User: The target is a carboxypeptidase-like regulatory domain-containing protein from Parasphingorhabdus sp.

Target sequence: MNEPDLLIKGQVVGEDGHGIGQALVTVEGSVNFPEIAMITDDAGNFSVRLPLGDCTLQASAPDKRHGSLKICPRSGASFRIIVR

Starting minibinder: SDEELLEVARIARELAKTASSPRDFAARLRNLGYNIFKIRREGDLYVVYFEFRGRRRRMEVPA

In silico complex, binder last:
């Protein structure tokens, strides 16, 4: 039952470019995608293993700013989600 | 200590009973001060990834 997952790294930032710590990041995708939540570190970084396929990352900052980013995971990719 | 880890597990199991999603569960554990960095739902379980005393740990609790 081995399905290849790709390690995805990302950062949640504000419009000023600063990383947002303690943000919640979730993934919306097809039925193949896991129900998962990540919490960013002090610099706004997070990581997750996702299957191949399109998905949307949703980010919520502790101050209630929101952002989303549609991605297609690929090897070596990193992503930045802007919350506003 | 081992007693502190057992208490974290006990608290997580209690919170999981009323959590509506991994997002909700993560938010509640974070609000209690636990250093959670990932929660994944796998069937009838939440798999919780947290940091305790500088070390990454993993536990599973009924969802």
């Amino acid at each position: 039952m081995n399905e290849p997952d790709l390690l995805i790294k990302g950062q949640v930032v504000g419009e000023d470019g600063h990383g947002i710590g303690q943000a919640l990041v979730t993934v919306e995708g097809s039925v193949n995608f896991p129900e998962i939540a990540m919490i960013t570190d002090d610099a706004g970084n997070f990581s997750v293993r996702l299957p191949l396929g399109d998905c949307t990352l949703q980010a919520s900052a502790p101050d209630k700013r929101h952002g989303s980013l549609k991605i297609c995971p690929r090897s070596g990719a990193s992503f930045r989600i802007i919350v506003r | 200590s081992d007693e502190e880890l057992l208490e974290v597990a006990r608290i997580a199991r209690e919170l999981a009973k009323t959590a509506s999603s991994p997002r909700d569960f993560a938010a509640r554990l974070r609000n209690l001060g636990y250093n959670i960095f990932k929660i994944r739902r796998e069937g009838d379980l939440y798999v919780v990834y947290f940091e305790f005393r500088g070390r990454r740990r993993r536990m599973e609790v009924p969802a």

All structures and binding changes here are predictions, not measurements.

The first step makes the binder swaps P22N, I39F and R40W. Pro22 touches target Glu35 and Ile36, Ile39 pairs backbones with target Ala37, and Arg40 touches target Pro34 and Ile36. Worth it?

Advisor: Probably not; binding is predicted to fall sharply. No reliable bound arrangement emerges, and no single swap can be blamed.

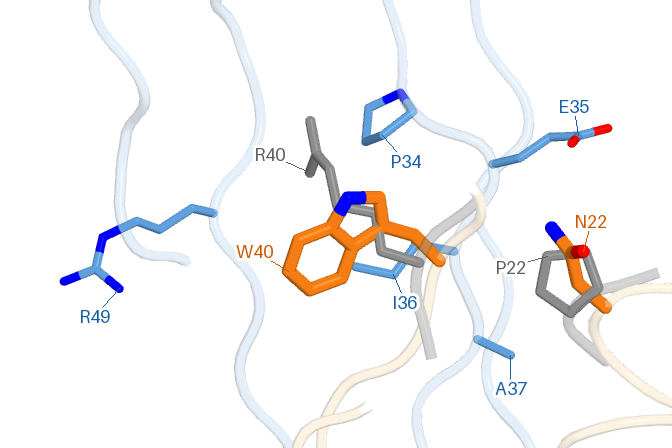
R40W and P22N are overlaid on the earlier pose near target Pro34, Glu35 and Ile36, with old side chains gray, new ones orange and target residues blue. Dashes in these pictures mark polar contacts in a single prediction; a bond that most other predictions lack is treated as absent in the text.

User: Binder Arg23 touches target Thr26 and hydrogen-bonds to Ser60. Binder Arg30 hydrogen-bonds to target Gln22's backbone and touches Leu24 and Ile39, while binder Phe37 pairs backbones with that Ile39. What is expected from R23V, R30W and F37I?

Advisor: Probably much weaker binding. The complex becomes uncertain, perhaps because both arginines' hydrogen bonds are lost.

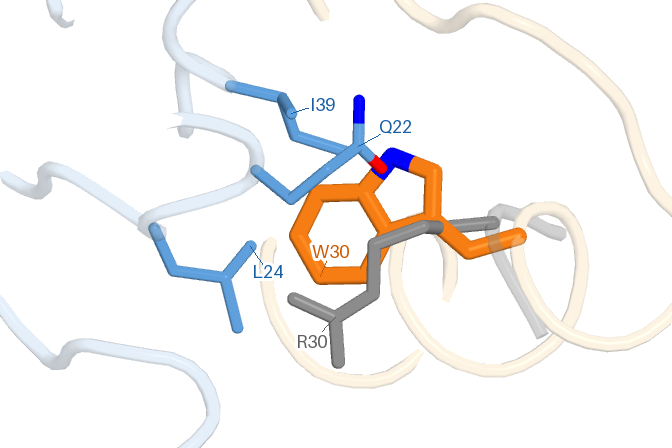
R30W is overlaid on the earlier pose near target Gln22, Leu24 and Ile39.

User: Do R30P, K38R, R40K and R41P help or hurt? The old residues touch target Gln22, Ile36, Pro34 and Glu35, respectively.

Advisor: They are predicted to hurt badly, leaving no dependable pose. Proline lacks a backbone NH, so it may disrupt the binder's second helix at 30 or its strand pairing at 41.

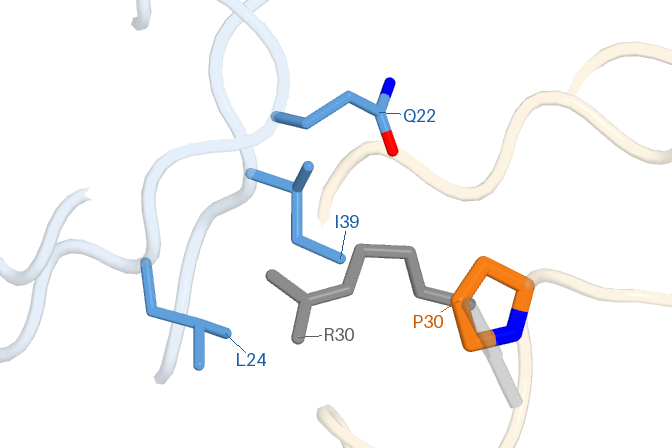
R30P is overlaid on the earlier pose near target Gln22, Leu24 and Ile39.

User: Any binding penalty from R40E alone, replacing the arginine against target Pro34 and Ile36?

Advisor: Yes, a predicted penalty. The binder's placement becomes unclear; nearby target Glu35 may repel the new negative charge.

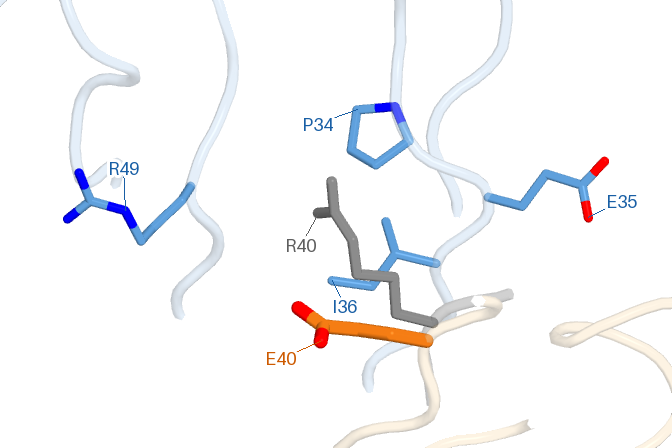
R40E appears beside target Pro34, Glu35, Ile36 and Arg49.

User: Classify the affinity effect of R23K, N31D, R40N and V47I. Arg23 contacts target Thr26 and Ser60, and Arg40 target Pro34 and Ile36. Binder Asn31 and Val47 make no lasting contact.

Advisor: Strongly affinity-enhancing, by prediction, so this becomes the working design. Lys23 keeps target Thr26 without the Ser60 bond, Asn40 keeps only target Ile36, and the other two stay off the interface. These contacts don't explain the gain.

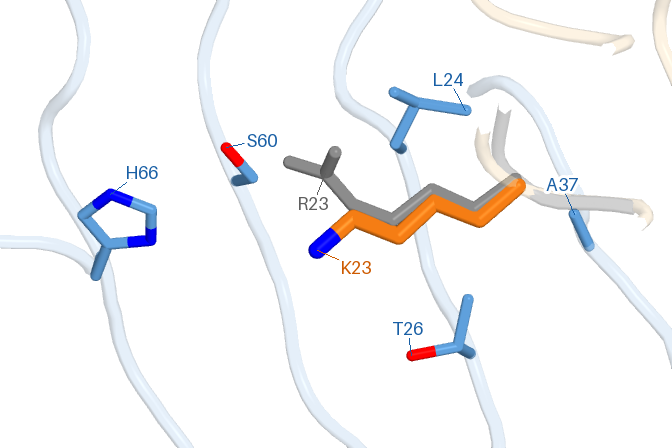
R23K appears beside target Leu24, Thr26 and Ser60.

User: Leu6, in the binder's first helix, has no stable target contact. Is L6Y worth it?

Advisor: Probably not; binding is predicted to fall. Tyr6 also stays off the target, leaving the cause unclear.

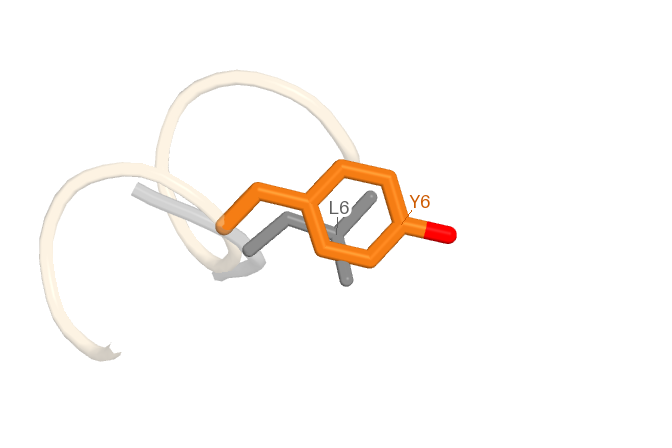
L6Y appears with no target residue nearby.

User: What is the expected outcome of L6Y with F37I and L45E? Of the old residues, only Phe37 engages the target, pairing backbones with its Ile39.

Advisor: Probably improved binding, and all three join the working design. Ile37 keeps the backbone bond, while Tyr6 and Glu45 make no lasting contact. Target Leu24 now meets binder Lys23 instead of Arg30. Isoleucine's preference for strands may help, but its effect isn't isolated.

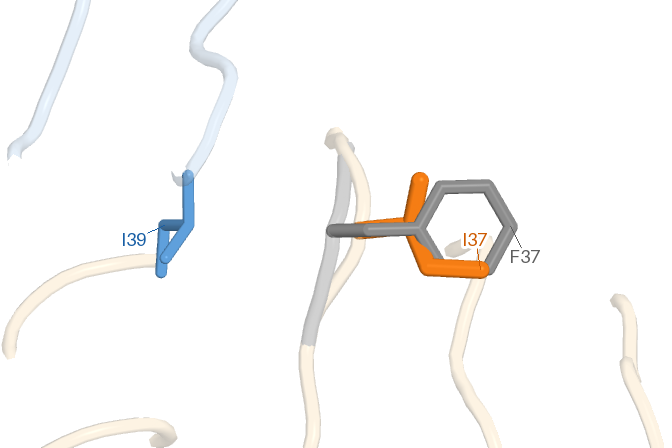
F37I appears beside target Ile39.

User: Binder Ala26, in the second helix, grazes target Leu24, Ala37 and Ile39. Does A26K help or hurt?

Advisor: It hurts greatly in the prediction, with no convincing complex. A long, charged side chain probably cannot fit against this hydrophobic patch.

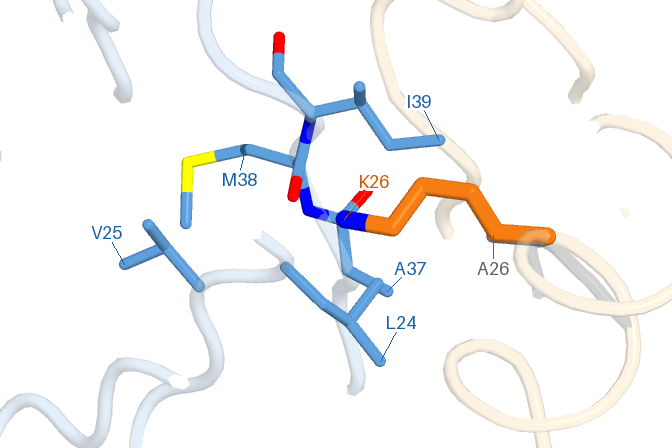
A26K is overlaid on the earlier pose near target Leu24, Ala37 and Ile39.

User: Any penalty from A26V, K38L and I39L? Ala26 skims that patch, Lys38 now rests on target Met38, and binder Ile39 pairs with target Ala37.

Advisor: Yes, a large predicted penalty, and the pose is unresolved. Even valine may crowd position 26, though either leucine could contribute.

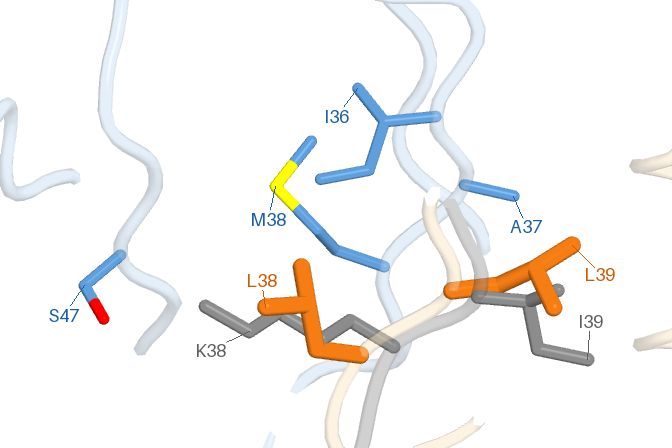
K38L and I39L are overlaid on the earlier pose near target Ile36, Ala37 and Met38.

User: Classify I39V alone, at the binder residue that pairs backbones with target Ala37.

Advisor: Predicted to be strongly affinity-reducing, with no trustworthy placement. Valine can form the same backbone bond, so that contact doesn't account for the loss.

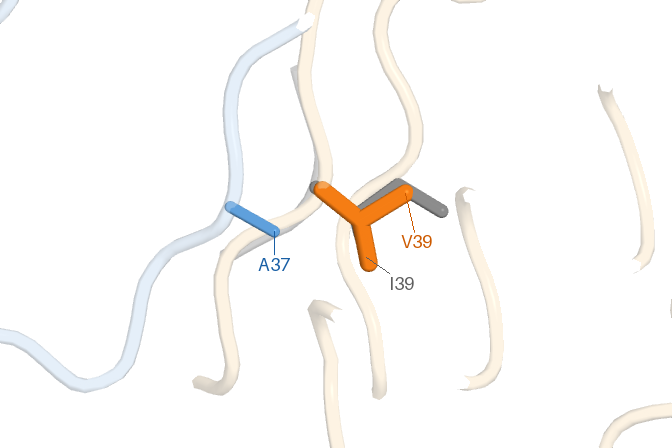
I39V is overlaid on the earlier pose near target Ala37.

User: Are P22F, K23V, I39V and N40G worth making? Pro22 touches target Glu35 and Ile36, Lys23 target Leu24 and Thr26, Ile39 target Ala37, and Asn40 target Ile36.

Advisor: Probably not; weaker binding is predicted. Phe22 adds target Ala37, Val23 keeps only target Thr26, and Gly40 just brushes target Glu35 and Ile36. Val39 holds the backbone bond here, so its effect seems context-dependent. Reduced packing at 23 and 40 may contribute to the drop.

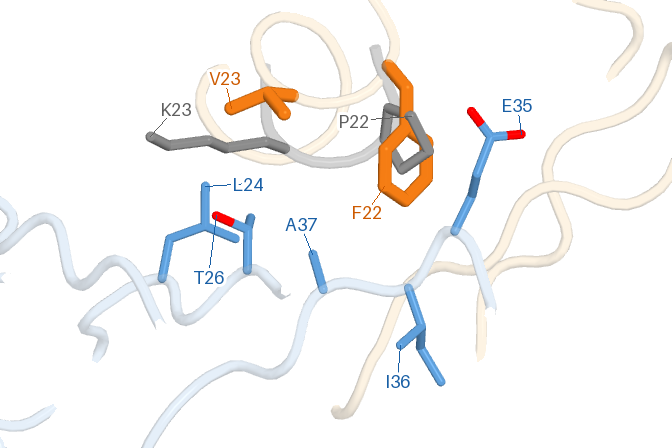
P22F and K23V appear near target Thr26, Glu35 and Ile36, with the old binder overlaid on the new pose.

User: What is expected from P22L, I36F and K38S? Pro22 lies against target Glu35 and Ile36, the binder's loop residue Ile36 against target Ile39, and Lys38 against target Met38.

Advisor: Probably diminished binding. Those contacts persist, and Leu22 adds target Ala37. Binder Ala26 settles against target Leu24, and Arg30 bonds to target Ser60's backbone. However, binder Lys23 loses target Leu24 and Asn40 loses target Ile36, suggesting a shifted, poorer fit.

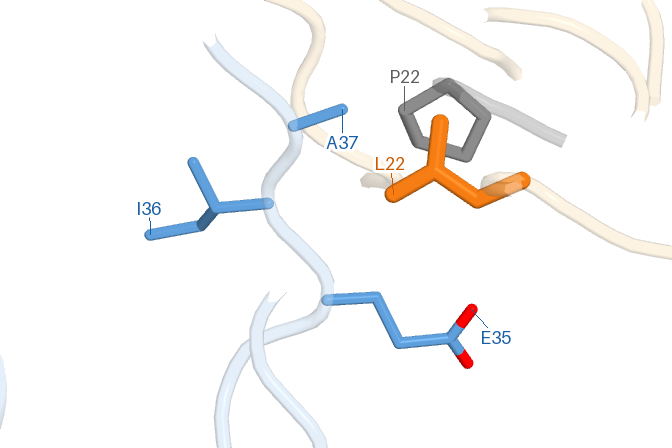
P22L appears beside target Glu35, Ile36 and Ala37.

User: Do P22R, K23M and K38Y help or hurt? Pro22 meets target Glu35 and Ile36, Lys23 target Leu24 and Thr26, and Lys38 target Met38.

Advisor: They are expected to hurt severely. No clear pose remains. Losing proline near the start of the binder's helix may matter, but the swaps can't be separated.

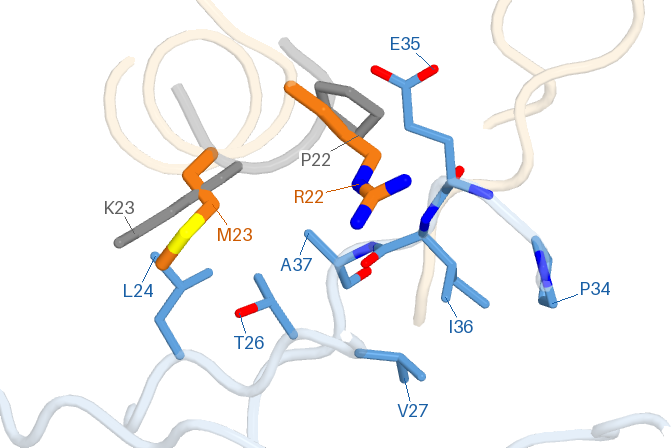
P22R and K23M are overlaid on the earlier pose near target Thr26, Glu35 and Ile36.

User: Any penalty from P22F, A26R and R41G? Pro22 touches target Glu35 and Ile36, Ala26 grazes the hydrophobic patch, and Arg41 pairs backbones with target Glu35.

Advisor: Yes, a heavy one is predicted, without a credible complex. Arginine probably overfills position 26, and glycine may loosen the binder's strand.

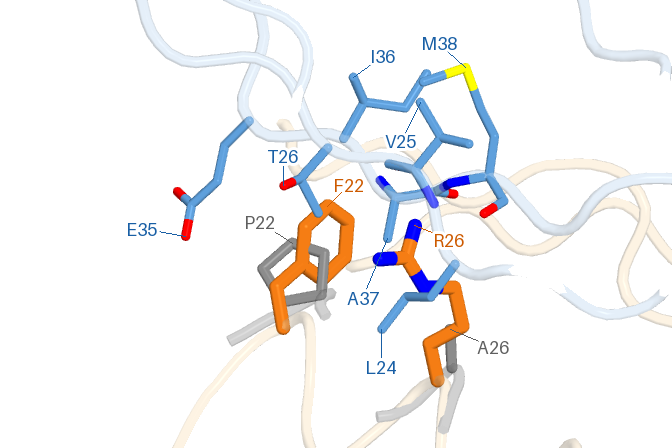
P22F and A26R are overlaid on the earlier pose near target Leu24, Glu35 and Ala37.

User: Classify A27E, R30K and I36V together. Ala27 brushes target Leu24, Arg30 bonds to and lies against target Gln22, and binder Arg30 and Ile36 both touch target Ile39.

Advisor: Strongly affinity-reducing, as modelled. Glu27 presses on target Leu24, and Lys30 keeps the bond to target Gln22 but loses the packing there. Both Lys30 and Val36 still reach target Ile39. Placing a charge against leucine while shortening two contacting side chains may be costly.

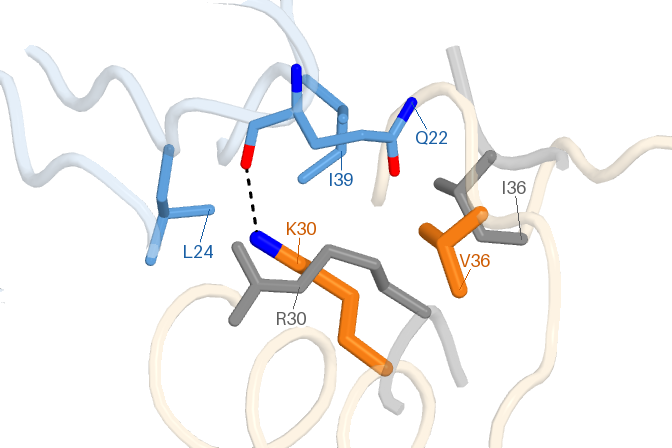
R30K and I36V appear beside target Gln22, Leu24 and Ile39.

User: Consider P22E, R30H, I39V and N40E, whose old residues contact target Glu35, Gln22, Ala37 and Ile36, respectively. Worth it?

Advisor: Probably not; a steep fall in binding is predicted, and the pose is uncertain. The glutamates may repel target Glu35, and I39V is already unfavorable alone.

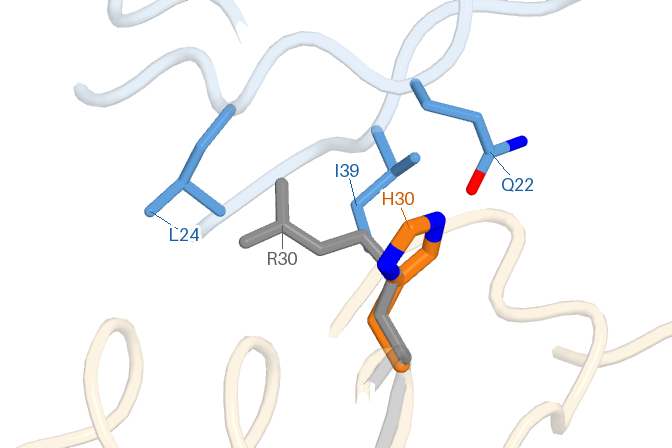
R30H is overlaid on the earlier pose near target Gln22, Leu24 and Ile39.

User: Binder Asn40 touches target Ile36. What is the expected outcome of N40R?

Advisor: Probably improved binding, and the swap enters the working design. Arg40 covers target Pro34 as well as Ile36, plausibly through its longer reach, and its charge may suit nearby target Glu35. The earlier step containing R40N likely gains despite that swap.

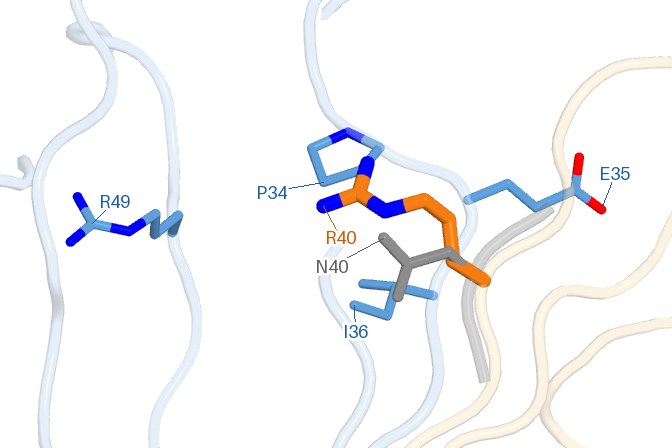
N40R appears beside target Pro34, Glu35 and Ile36.

User: Do D2I, I39V and R40E help or hurt? Binder Asp2 has no lasting contact, Ile39 pairs with target Ala37, and Arg40 covers target Pro34 and Ile36.

Advisor: They hurt greatly, by prediction, and no reliable pose emerges. This agrees with the separate losses from I39V and R40E.

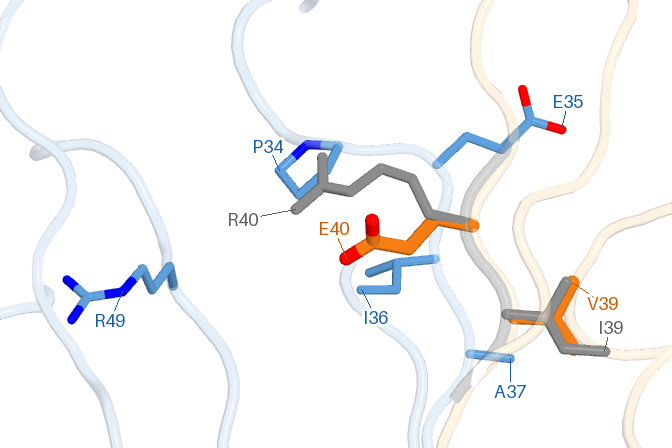
R40E and I39V are overlaid on the earlier pose near target Pro34, Ile36 and Ala37.

User: Which design comes out best?

Advisor: The working design carrying L6Y, R23K, N31D, F37I, L45E and V47I, with Arg40 restored. It has a confidently modelled interface and is predicted to bind far better than the start.

Final sequence: SDEELYEVARIARELAKTASSPKDFAARLRDLGYNIIKIRREGDEYIVYFEFRGRRRRMEVPA

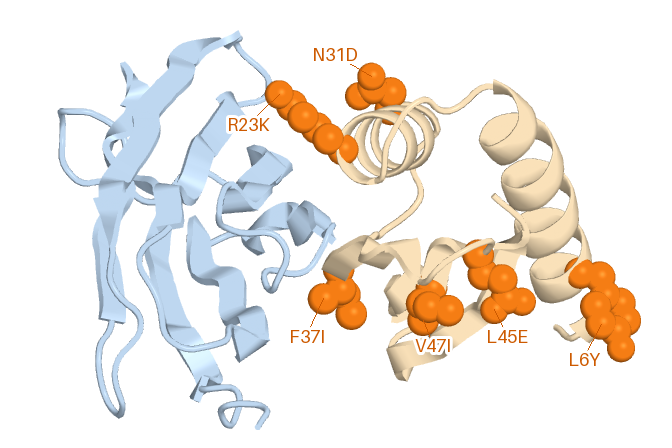
The final complex shows the target in pale blue and the binder in pale orange, with side chains changed from the start as orange spheres.

User: What does this target want from a binder?

Advisor: The predictions favor a strand whose Ile37, Ile39 and Arg41 pair backbones with target Ile39, Ala37 and Glu35, respectively. Single swaps support isoleucine over valine at binder position 39, and arginine over asparagine or glutamate at 40.

With less direct evidence, they favor binder Ile36 against target Ile39 and Lys38 against target Met38. On the helix, they favor Pro22 against target Glu35 and Ile36, Lys23 on target Thr26, a small Ala26 facing the hydrophobic patch, and a long Arg30 bonding to target Gln22.

They argue against bulk or charge at binder position 26, negative charge at 40 and, more tentatively, replacing Pro22 or putting proline at 30 or 41.